# A nanobody against Ditylenchus glutathione transferase

Let's begin with one isoleucine. It sits on a helix of our target, a glutathione transferase from Ditylenchus, and side chains from the starting nanobody crowd around it. Every structure and effect you'll meet here is computed, and none rests on a binding measurement.

Here is the target: MRARTGLAGKDDWEQAKVDEFADFHKDVQSKFHDFIFPADMAKSPEMASGAMKVAEEMFPYYERQLNTSADSGLLFPSITWADFAVADFFETIQQAYPIMWAGFPKLEEYRNKVHSLPQLSGYLHQRKVTPN

And here is the starting binder: DVQLQASGGGSVQAGGSLRLSCVASQNLPIGSILGWYRQVPGSQRERVALISKDQVVYAGSVEGRFTISRDNAKNSIYLQMNNLKPEDSAVYYCRAESKKPYWGQGTQVTVSS

Predicted structure:
């Protein structure tokens, strides 16, 4: 993910926090990999149950991050590329496991909010290699 | 507000079966997440089974023994509990979530050796 586009954070401190959060997000994506791929995988109860266990372990951190920036309704006080990366991932989760949002209504709202933002088209045009 | 009424709990010997029912006071959208949680005194509520549209999730400790189902015409969900074990003893709560969560009052399940 390239951070040059004005979406990296408003200052050095926020940029560092965004980078730290990106490491967490990458860990979450890694733990979900086998539940998401291959894309045509059958939606067995065993797969959905495993994915839900990962979500129950990891998703509360997204909620805590949103709570620290509640005034913006975003992961940070400024809109950053992390918002688009996370919302894209959550859309992948929605397509595979819509039941995942049990207990995480704030994250579902967040995903929808970010997907409605006008800055999304700018981010998508500048994105080079981001799995979706 | 949606009100949920759970029933069907009781006492049973290990290896036995019970069927829990939960009736909602009004229709819930098919995309709503419905299900059952359970709580043993001194612990947090834990997820047992969830259903939304055609997707189902079970806790590992009950998979293969419990079956959740939904009857939209009766605004009801059910939990068929087979091969019950003493560790299944708990208060079972039904939960429905559309825009916000709603909880039933709970029904006691007691499984003796």
């Amino acid at each position: 993910m390239r951070a040059r586009t004005g979406l990296a954070g408003k200052d050095d401190w926020e940029q560092a926090k965004v980078d730290e959060f990106a490491d967490f997000h990458k860990d979450v994506q890694s733990k979900f990999h086998d539940f998401i791929f291959p894309a045509d995988m059958a939606k067995s109860p065993e797969m959905a149950s495993g994915a839900m266990k990962v979500a129950e372990e990891m998703f509360p951190y997204y909620e805590r991050q949103l709570n620290t920036s509640a005034d913006s309704g975003l992961l940070f006080p400024s809109i950053t590329w992390a918002d688009f990366a996370v919302a894209d991932f959550f859309e992948t989760i929605q397509q595979a496991y819509p039941i995942m949002w049990a207990g995480f209504p704030k994250l579902e709202e967040y995903r929808n909010k970010v997907h409605s933002l006008p800055q999304l088209s700018g981010y998508l045009h500048q994105r080079k290699v981001t799995p979706n | 507000d949606v009100q949920l009424q759970a029933s069907g709990g009781g006492s049973v010997q290990a290896g036995g079966s019970l069927r829990l029912s939960c009736v909602a006071s009004q229709n819930l959208p098919i995309g709503s997440i419905l299900g059952w949680y359970r709580q043993v005194p001194g612990s947090q509520r834990e997820r047992v089974a969830l259903i939304s549209k055609d997707q189902v999730v079970y806790a590992g400790s009950v998979e293969g023994r419990f079956t959740i189902s939904r009857d939209n015409a009766k605004n009801s969900i059910y939990l068929q509990m087979n091969n019950l074990k003493p560790e299944d003893s708990a208060v079972y709560y039904c939960r429905a979530e559309s825009k916000k969560p709603y909880w039933g009052q709970g029904t006691q399940v007691t499984v003796s050796s």

We number straight along each chain, with no antibody scheme. That isoleucine is the target's Ile99, and the binder meets it with Ile33 from CDR1 and Leu50, Ser52, Gln55 and Val57 from CDR2. To one side, framework Arg47 forms a salt bridge with the target's Glu56. To the other, CDR3 reaches toward the target's Gly103.

Each candidate makes a swap or two in the best design so far, which I'll call the incumbent, and is judged against it.

## The CDR2 turn

Q55M+Y58N in the binder is predicted to weaken binding. The incumbent's Gln55 lies against the target's Ala48, Tyr97 and Ile99 and hydrogen-bonds to the backbone of Ala96 and Ile99. The binder's Tyr58 bonds through its own backbone to the target's Ser49. This candidate has no reliable modelled pose. Methionine lacks glutamine's amide, which may matter, but either swap could be responsible.

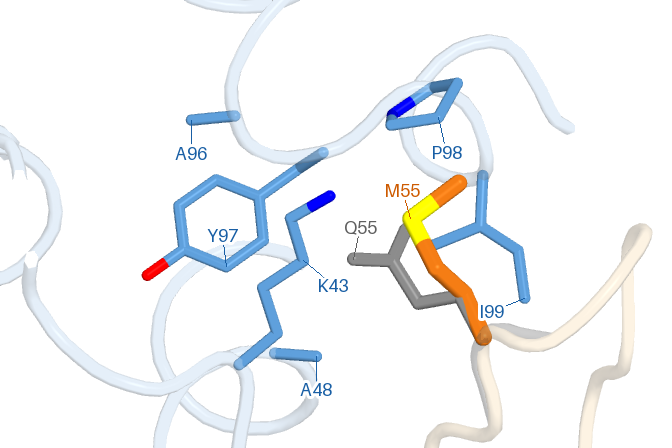
Q55M is laid onto the earlier design's pose near the target's Ala96, Tyr97 and Ile99, with the old side chain gray, the new one orange and target residues blue. These views use one predicted model apiece and draw its polar contacts as dashes; the text goes by what most predictions agree on, which may be fewer bonds.

With Q55M+V56I, binding is expected to decrease. The binder's Val56 only grazes the target's Pro45, Ala48 and Ile99, and again the complex cannot be placed with confidence. The shared methionine is our natural suspect, though we haven't seen it alone.

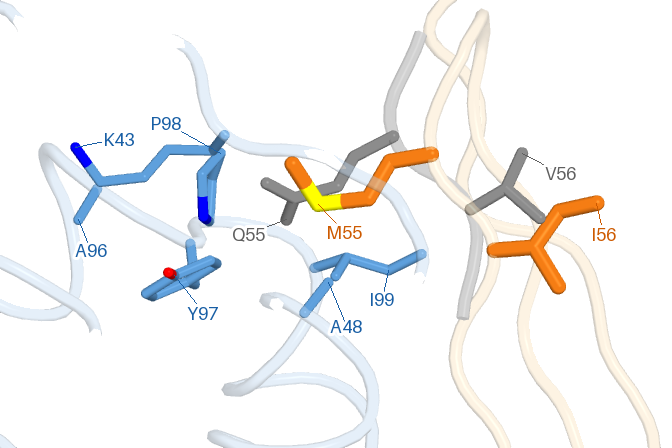
Q55M+V56I is shown with the target's Ala48, Ala96, Tyr97 and Ile99.

## CDR3 and the contacts around Ile99

The E97D variant is predicted to bind about as well as the incumbent. In CDR3, Glu97 hydrogen-bonds to the backbone of the target's Gly103. The shorter aspartate gives that up and just brushes the target's Ala102, while the binder's Arg95 gains a bond to that alanine's backbone. Perhaps one offsets the other. We keep glutamate.

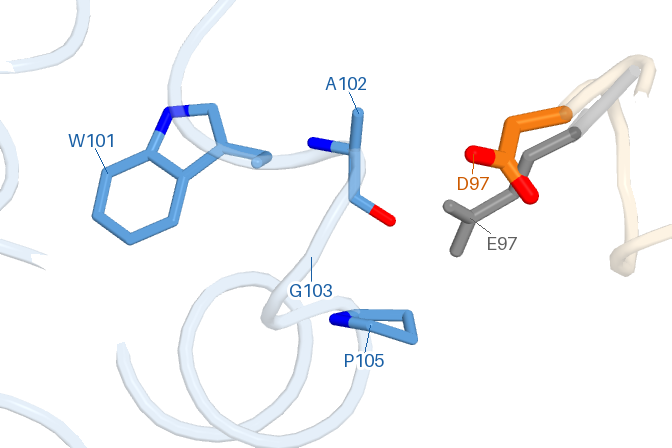
E97D is shown beside the target's Ala102, Gly103 and Pro105.

The modelled complex suggests that S52L tightens binding. In CDR2, serine touches the target's Ile99, and leucine reaches both Ile99 and Pro98. These are nonpolar neighbours, so covering them with a larger hydrocarbon side chain plausibly pays, even though the binder's Glu97 loses its bond to Gly103. This becomes our incumbent.

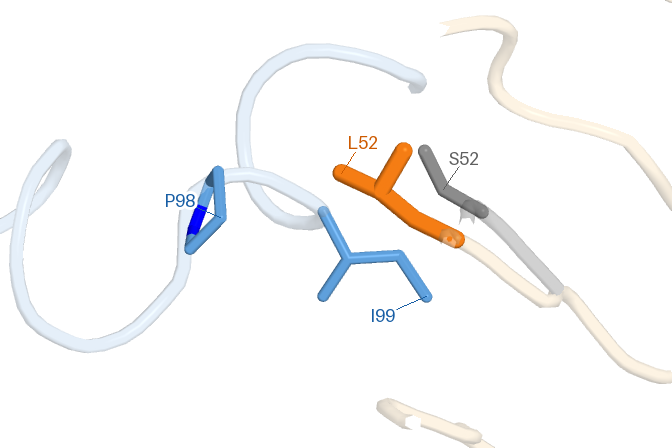
S52L is shown with the target's Pro98 and Ile99.

V57L+Y58M comes out as sharply affinity-lowering in the prediction. The binder's Val57 nestles among the target's Ala48, Ser49, Met52 and Ile99, while Tyr58 now rests on Pro45 as well as bonding to Ser49. No dependable pose emerges. Leucine may be too long for the valine's niche, but we can't separate that from losing the ring next door.

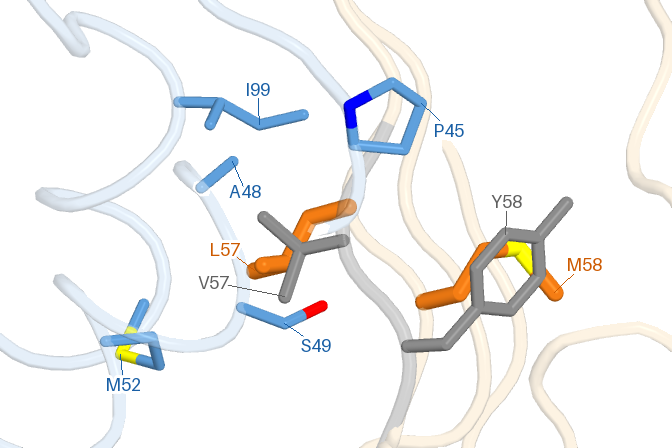
V57L+Y58M is shown with the target's Pro45, Ala48, Ser49, Met52 and Ile99.

Q55L in the binder is predicted to weaken binding greatly. Here we have position 55 on its own, and the model finds no convincing arrangement. Leucine is close to glutamine in size but cannot hydrogen-bond to the backbone of the target's Ala96 and Ile99. I infer that nonpolar contact alone isn't enough here.

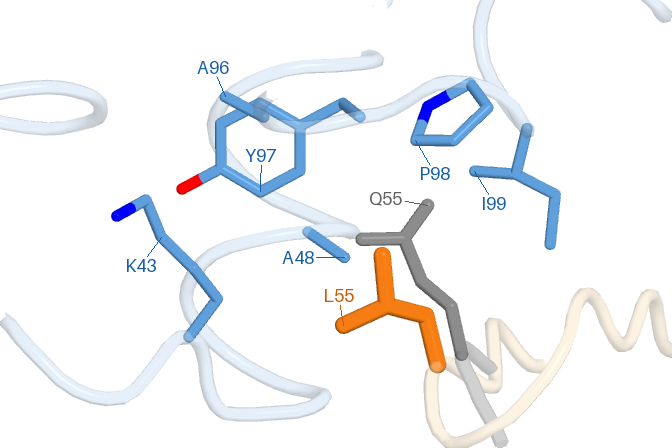
Q55L is shown near the target's Ala96, Tyr97 and Ile99.

## The two flanks

Once we consider V56Y+E97K, binding is expected to increase. In CDR2, valine's glancing contacts give way to a tyrosine resting on the target's Pro45, and aromatic rings often sit well on proline. In CDR3, a glutamate that now only skims the target's Ala102 and Pro105 becomes a lysine, forming a salt bridge with its Glu108. The binder's Leu50 also picks up Ala102. We can't divide the credit, and both swaps go forward.

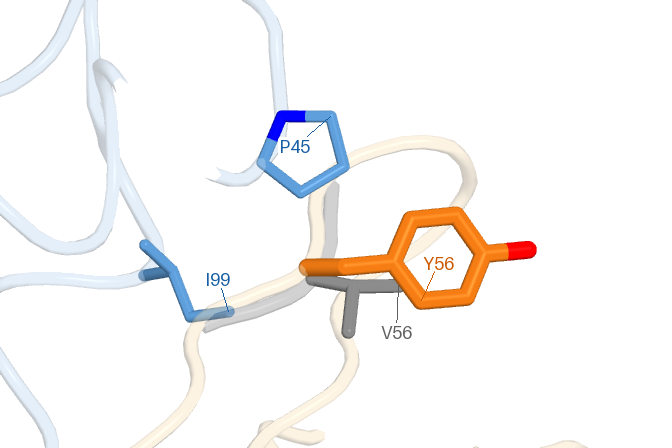
V56Y is shown with the target's Pro45 and Ile99.

## The nonpolar centre

The I33Y+Y58T variant is a weaker predicted binder than the incumbent. Tyrosine in CDR1 meets the same target residues as isoleucine, namely Ile99, Trp101 and Ala102, and threonine keeps the backbone bond to Ser49. The losses are in CDR3, where the incumbent's Arg95 bond to Ala102 and Lys97 bridge to Glu108 both disappear. The bulky ring may nudge that loop aside, though the threonine could also contribute.

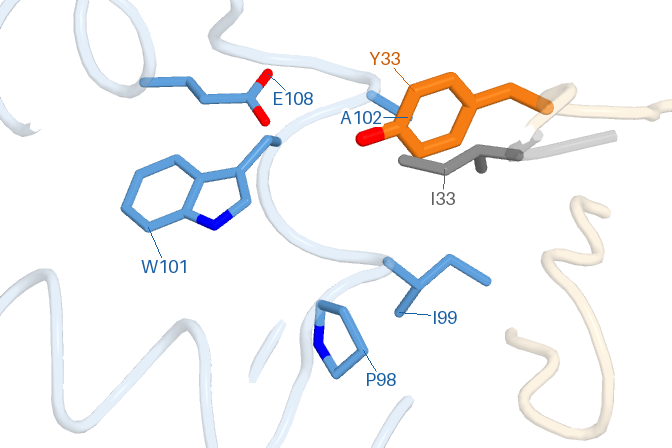
I33Y is shown with the target's Ile99, Trp101, Ala102 and Glu108.

Modelling suggests that L50H loosens binding severely. The binder's Leu50 lies against the target's Ile99 and Ala102, and with histidine we get no trustworthy pose. A flat, polar ring is probably a poor match for those hydrocarbon side chains.

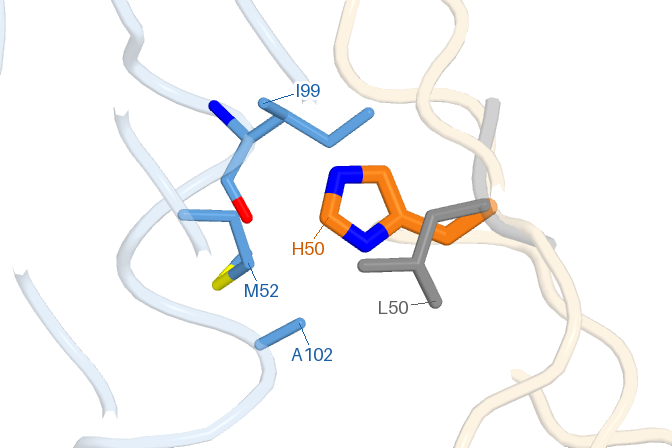
L50H is laid onto the earlier design's pose near the target's Met52, Ile99 and Ala102.

L50V is also computed to be strongly affinity-lowering, with the pose again unresolved. Valine is nonpolar, but it is shorter and branches closer to the backbone. Taken with histidine, this suggests that contact with the target's Ile99 and Ala102 depends on leucine's reach and shape.

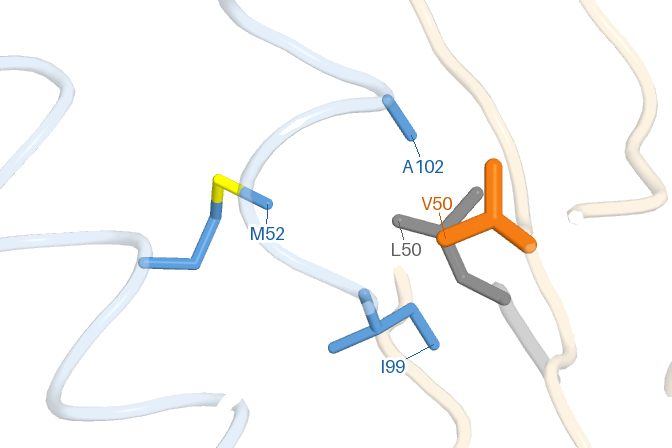
L50V is shown with the target's Met52, Ile99 and Ala102.

I33V in the binder is predicted to weaken binding drastically. We remove just one carbon, yet valine loses the target's Trp101 and hardly reaches Ile99 and Ala102. Farther off, the binder's Val57 and Tyr58 both let go of the target's Ser49, and its Glu63 is no longer near the like-charged Glu46. Isoleucine seems to help seat the whole binder.

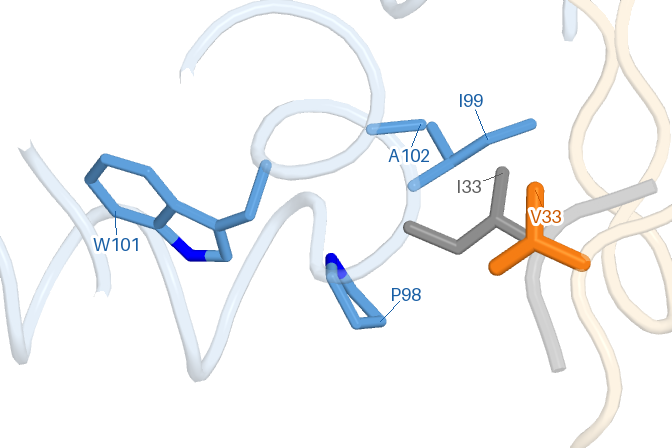
I33V is shown with the target's Ile99, Trp101 and Ala102.

With L52I, binding is expected to fall steeply. The binder's leucine covers the target's Pro98 and Ile99, while its isomer yields no credible pose. Branching next to the backbone may not fit here. Even serine allows a pose, so the contacts alone don't explain a drop this large.

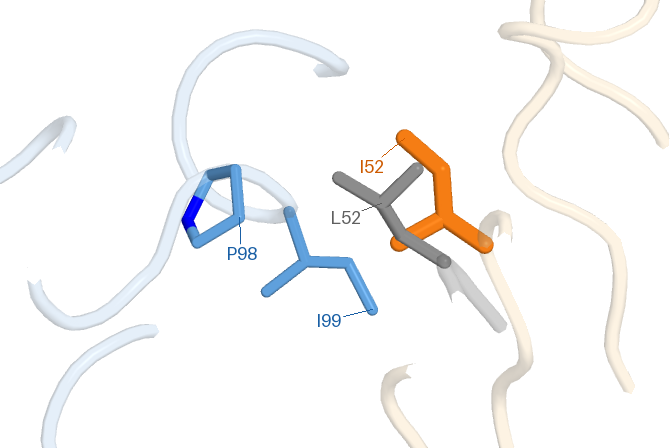
L52I is shown beside the target's Pro98 and Ile99.

## The rim, from Pro45 to Glu108

The Y56K+Y58R variant is a far weaker predicted binder. We give up the ring on the target's Pro45 and replace the residue whose backbone bonds to Ser49, and the binder's placement becomes uncertain. Positive charges might seem attractive near the target's Glu46, but two flexible, charged chains may be poor substitutes for the rings. Neither swap is isolated.

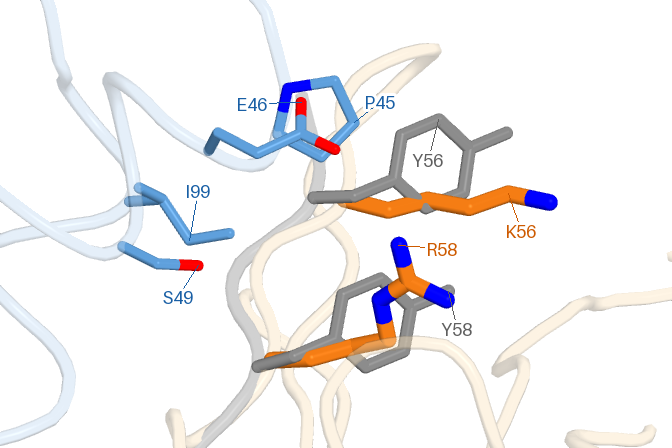
Y56K+Y58R is laid onto the earlier design's pose near the target's Pro45, Glu46 and Ser49.

The modelled complex suggests that K97M leaves binding about where it is. The binder loses its salt bridge to the target's Glu108, and methionine settles against Pro105 instead. So the charge appears dispensable, at least when nonpolar contact replaces it. Lysine stays in the incumbent.

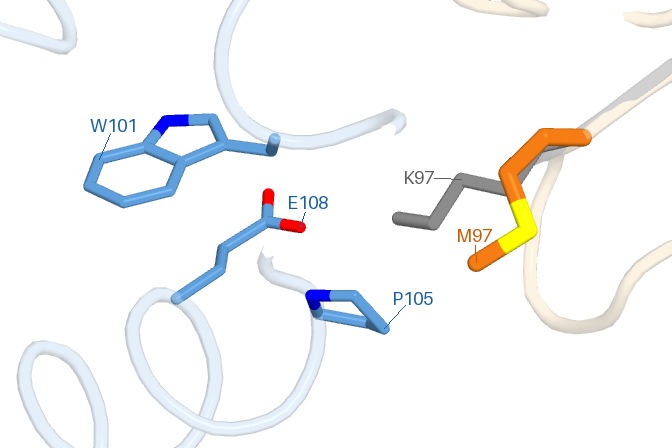
K97M is shown with the target's Trp101, Pro105 and Glu108.

## Along CDR2

I51L+L52G is predicted to be heavily affinity-lowering. The binder's Ile51 has only marginal contact with the target's Ile99, whereas Leu52 covers both it and Pro98. No firm pose remains. Glycine removes that side chain and makes the backbone more flexible, a likely cause, though the swap at 51 may share the blame.

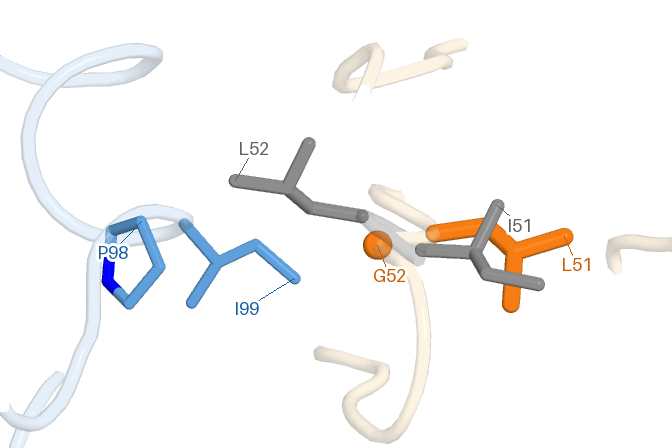
I51L+L52G is shown with the target's Pro98 and Ile99.

Q55F in the binder is predicted to weaken binding substantially. Glutamine leans on the target's Tyr97 and Ile99 and bonds to the backbone of Ala96 and Ile99. Phenylalanine could in principle pair with the tyrosine ring, but the model cannot settle on a complex. As with leucine, the missing amide is a reasonable explanation.

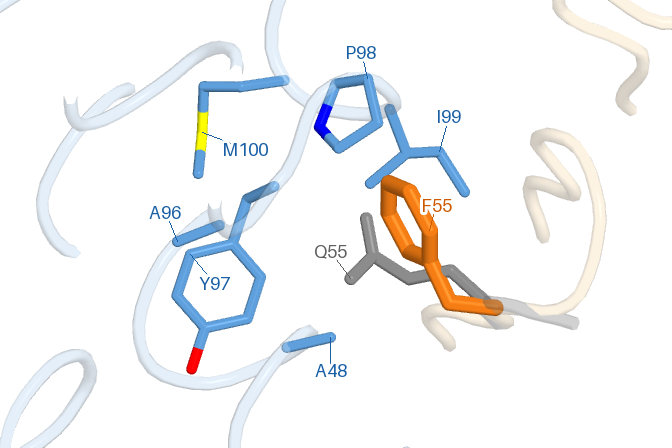
Q55F is laid onto the earlier design's pose near the target's Ala96, Tyr97 and Ile99.

## Across CDR2 and CDR3

For Q55W+K97R, binding is expected to decrease sharply, and we have no reliable pose to inspect. Arginine retains the charge that lysine offers the target's Glu108, while tryptophan puts a large ring where the amide meets the target's backbone. The earlier candidates make me suspect position 55, although arginine is untested alone.

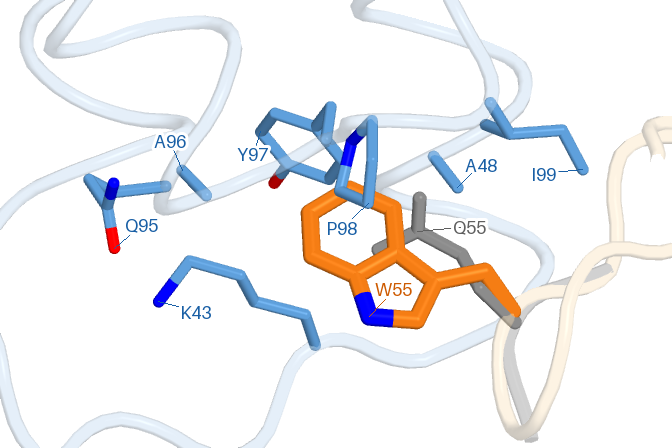
Q55W is laid onto the earlier design's pose near the target's Ala96, Tyr97 and Ile99.

The P101I variant is a stronger predicted binder than the incumbent. The binder's Pro101, in CDR3, makes no lasting contact with the target, and isoleucine only brushes its Pro105. However, the binder's Lys97 now lies against Pro105 too. Removing proline's backbone constraint may let the loop settle closer, since the new side chain's own contact explains little. We carry this swap forward.

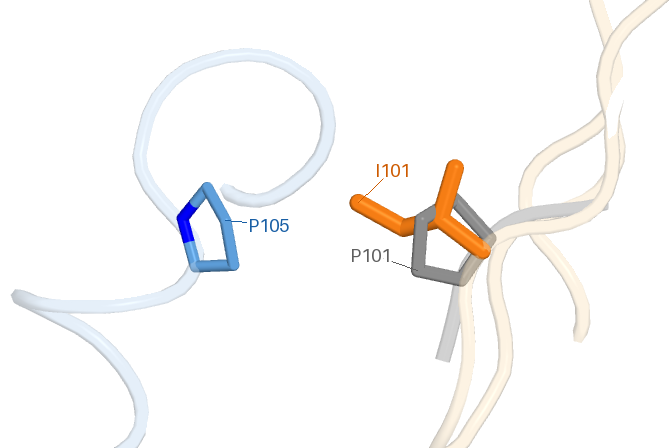
P101I is shown beside the target's Pro105.

## The whole interface

That candidate is our best overall. It carries S52L+V56Y+E97K+P101I, has a confidently modelled interface, and is predicted to bind far better than the starting design.

Here is its sequence: DVQLQASGGGSVQAGGSLRLSCVASQNLPIGSILGWYRQVPGSQRERVALILKDQYVYAGSVEGRFTISRDNAKNSIYLQMNNLKPEDSAVYYCRAKSKKIYWGQGTQVTVSS

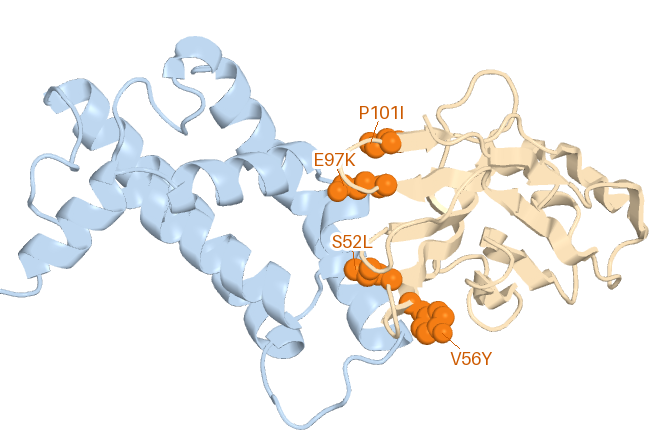
The whole final complex shows the target in pale blue and the binder in pale orange, with side chains that differ from the start as orange spheres.

So what does this target want? The predictions favor closely fitted nonpolar side chains around its Ile99: the binder's Ile33, Leu50 and Leu52, with Val57 alongside. Shape matters, because even valine at 33 or 50, or isoleucine at 52, brings a large predicted loss. They also favor Gln55, whose amide bonds to the backbone of the target's Ala96. Every candidate replacing it with a hydrophobic residue fares worse.

Around that centre, the favored design rests Tyr56 on the target's Pro45 and keeps Tyr58, though neither is tested alone. Its Arg47 pairs with the target's Glu56, and its Arg95 bonds to the backbone of Ala102. There is more freedom in CDR3, where binder position 97 takes lysine toward the target's Glu108 or methionine against Pro105, and binder position 101 does better with isoleucine than proline.

The predictions favor exploring those edges, while avoiding swaps that shorten or reshape the central nonpolar side chains, put a polar ring at 50, or take away the amide at 55.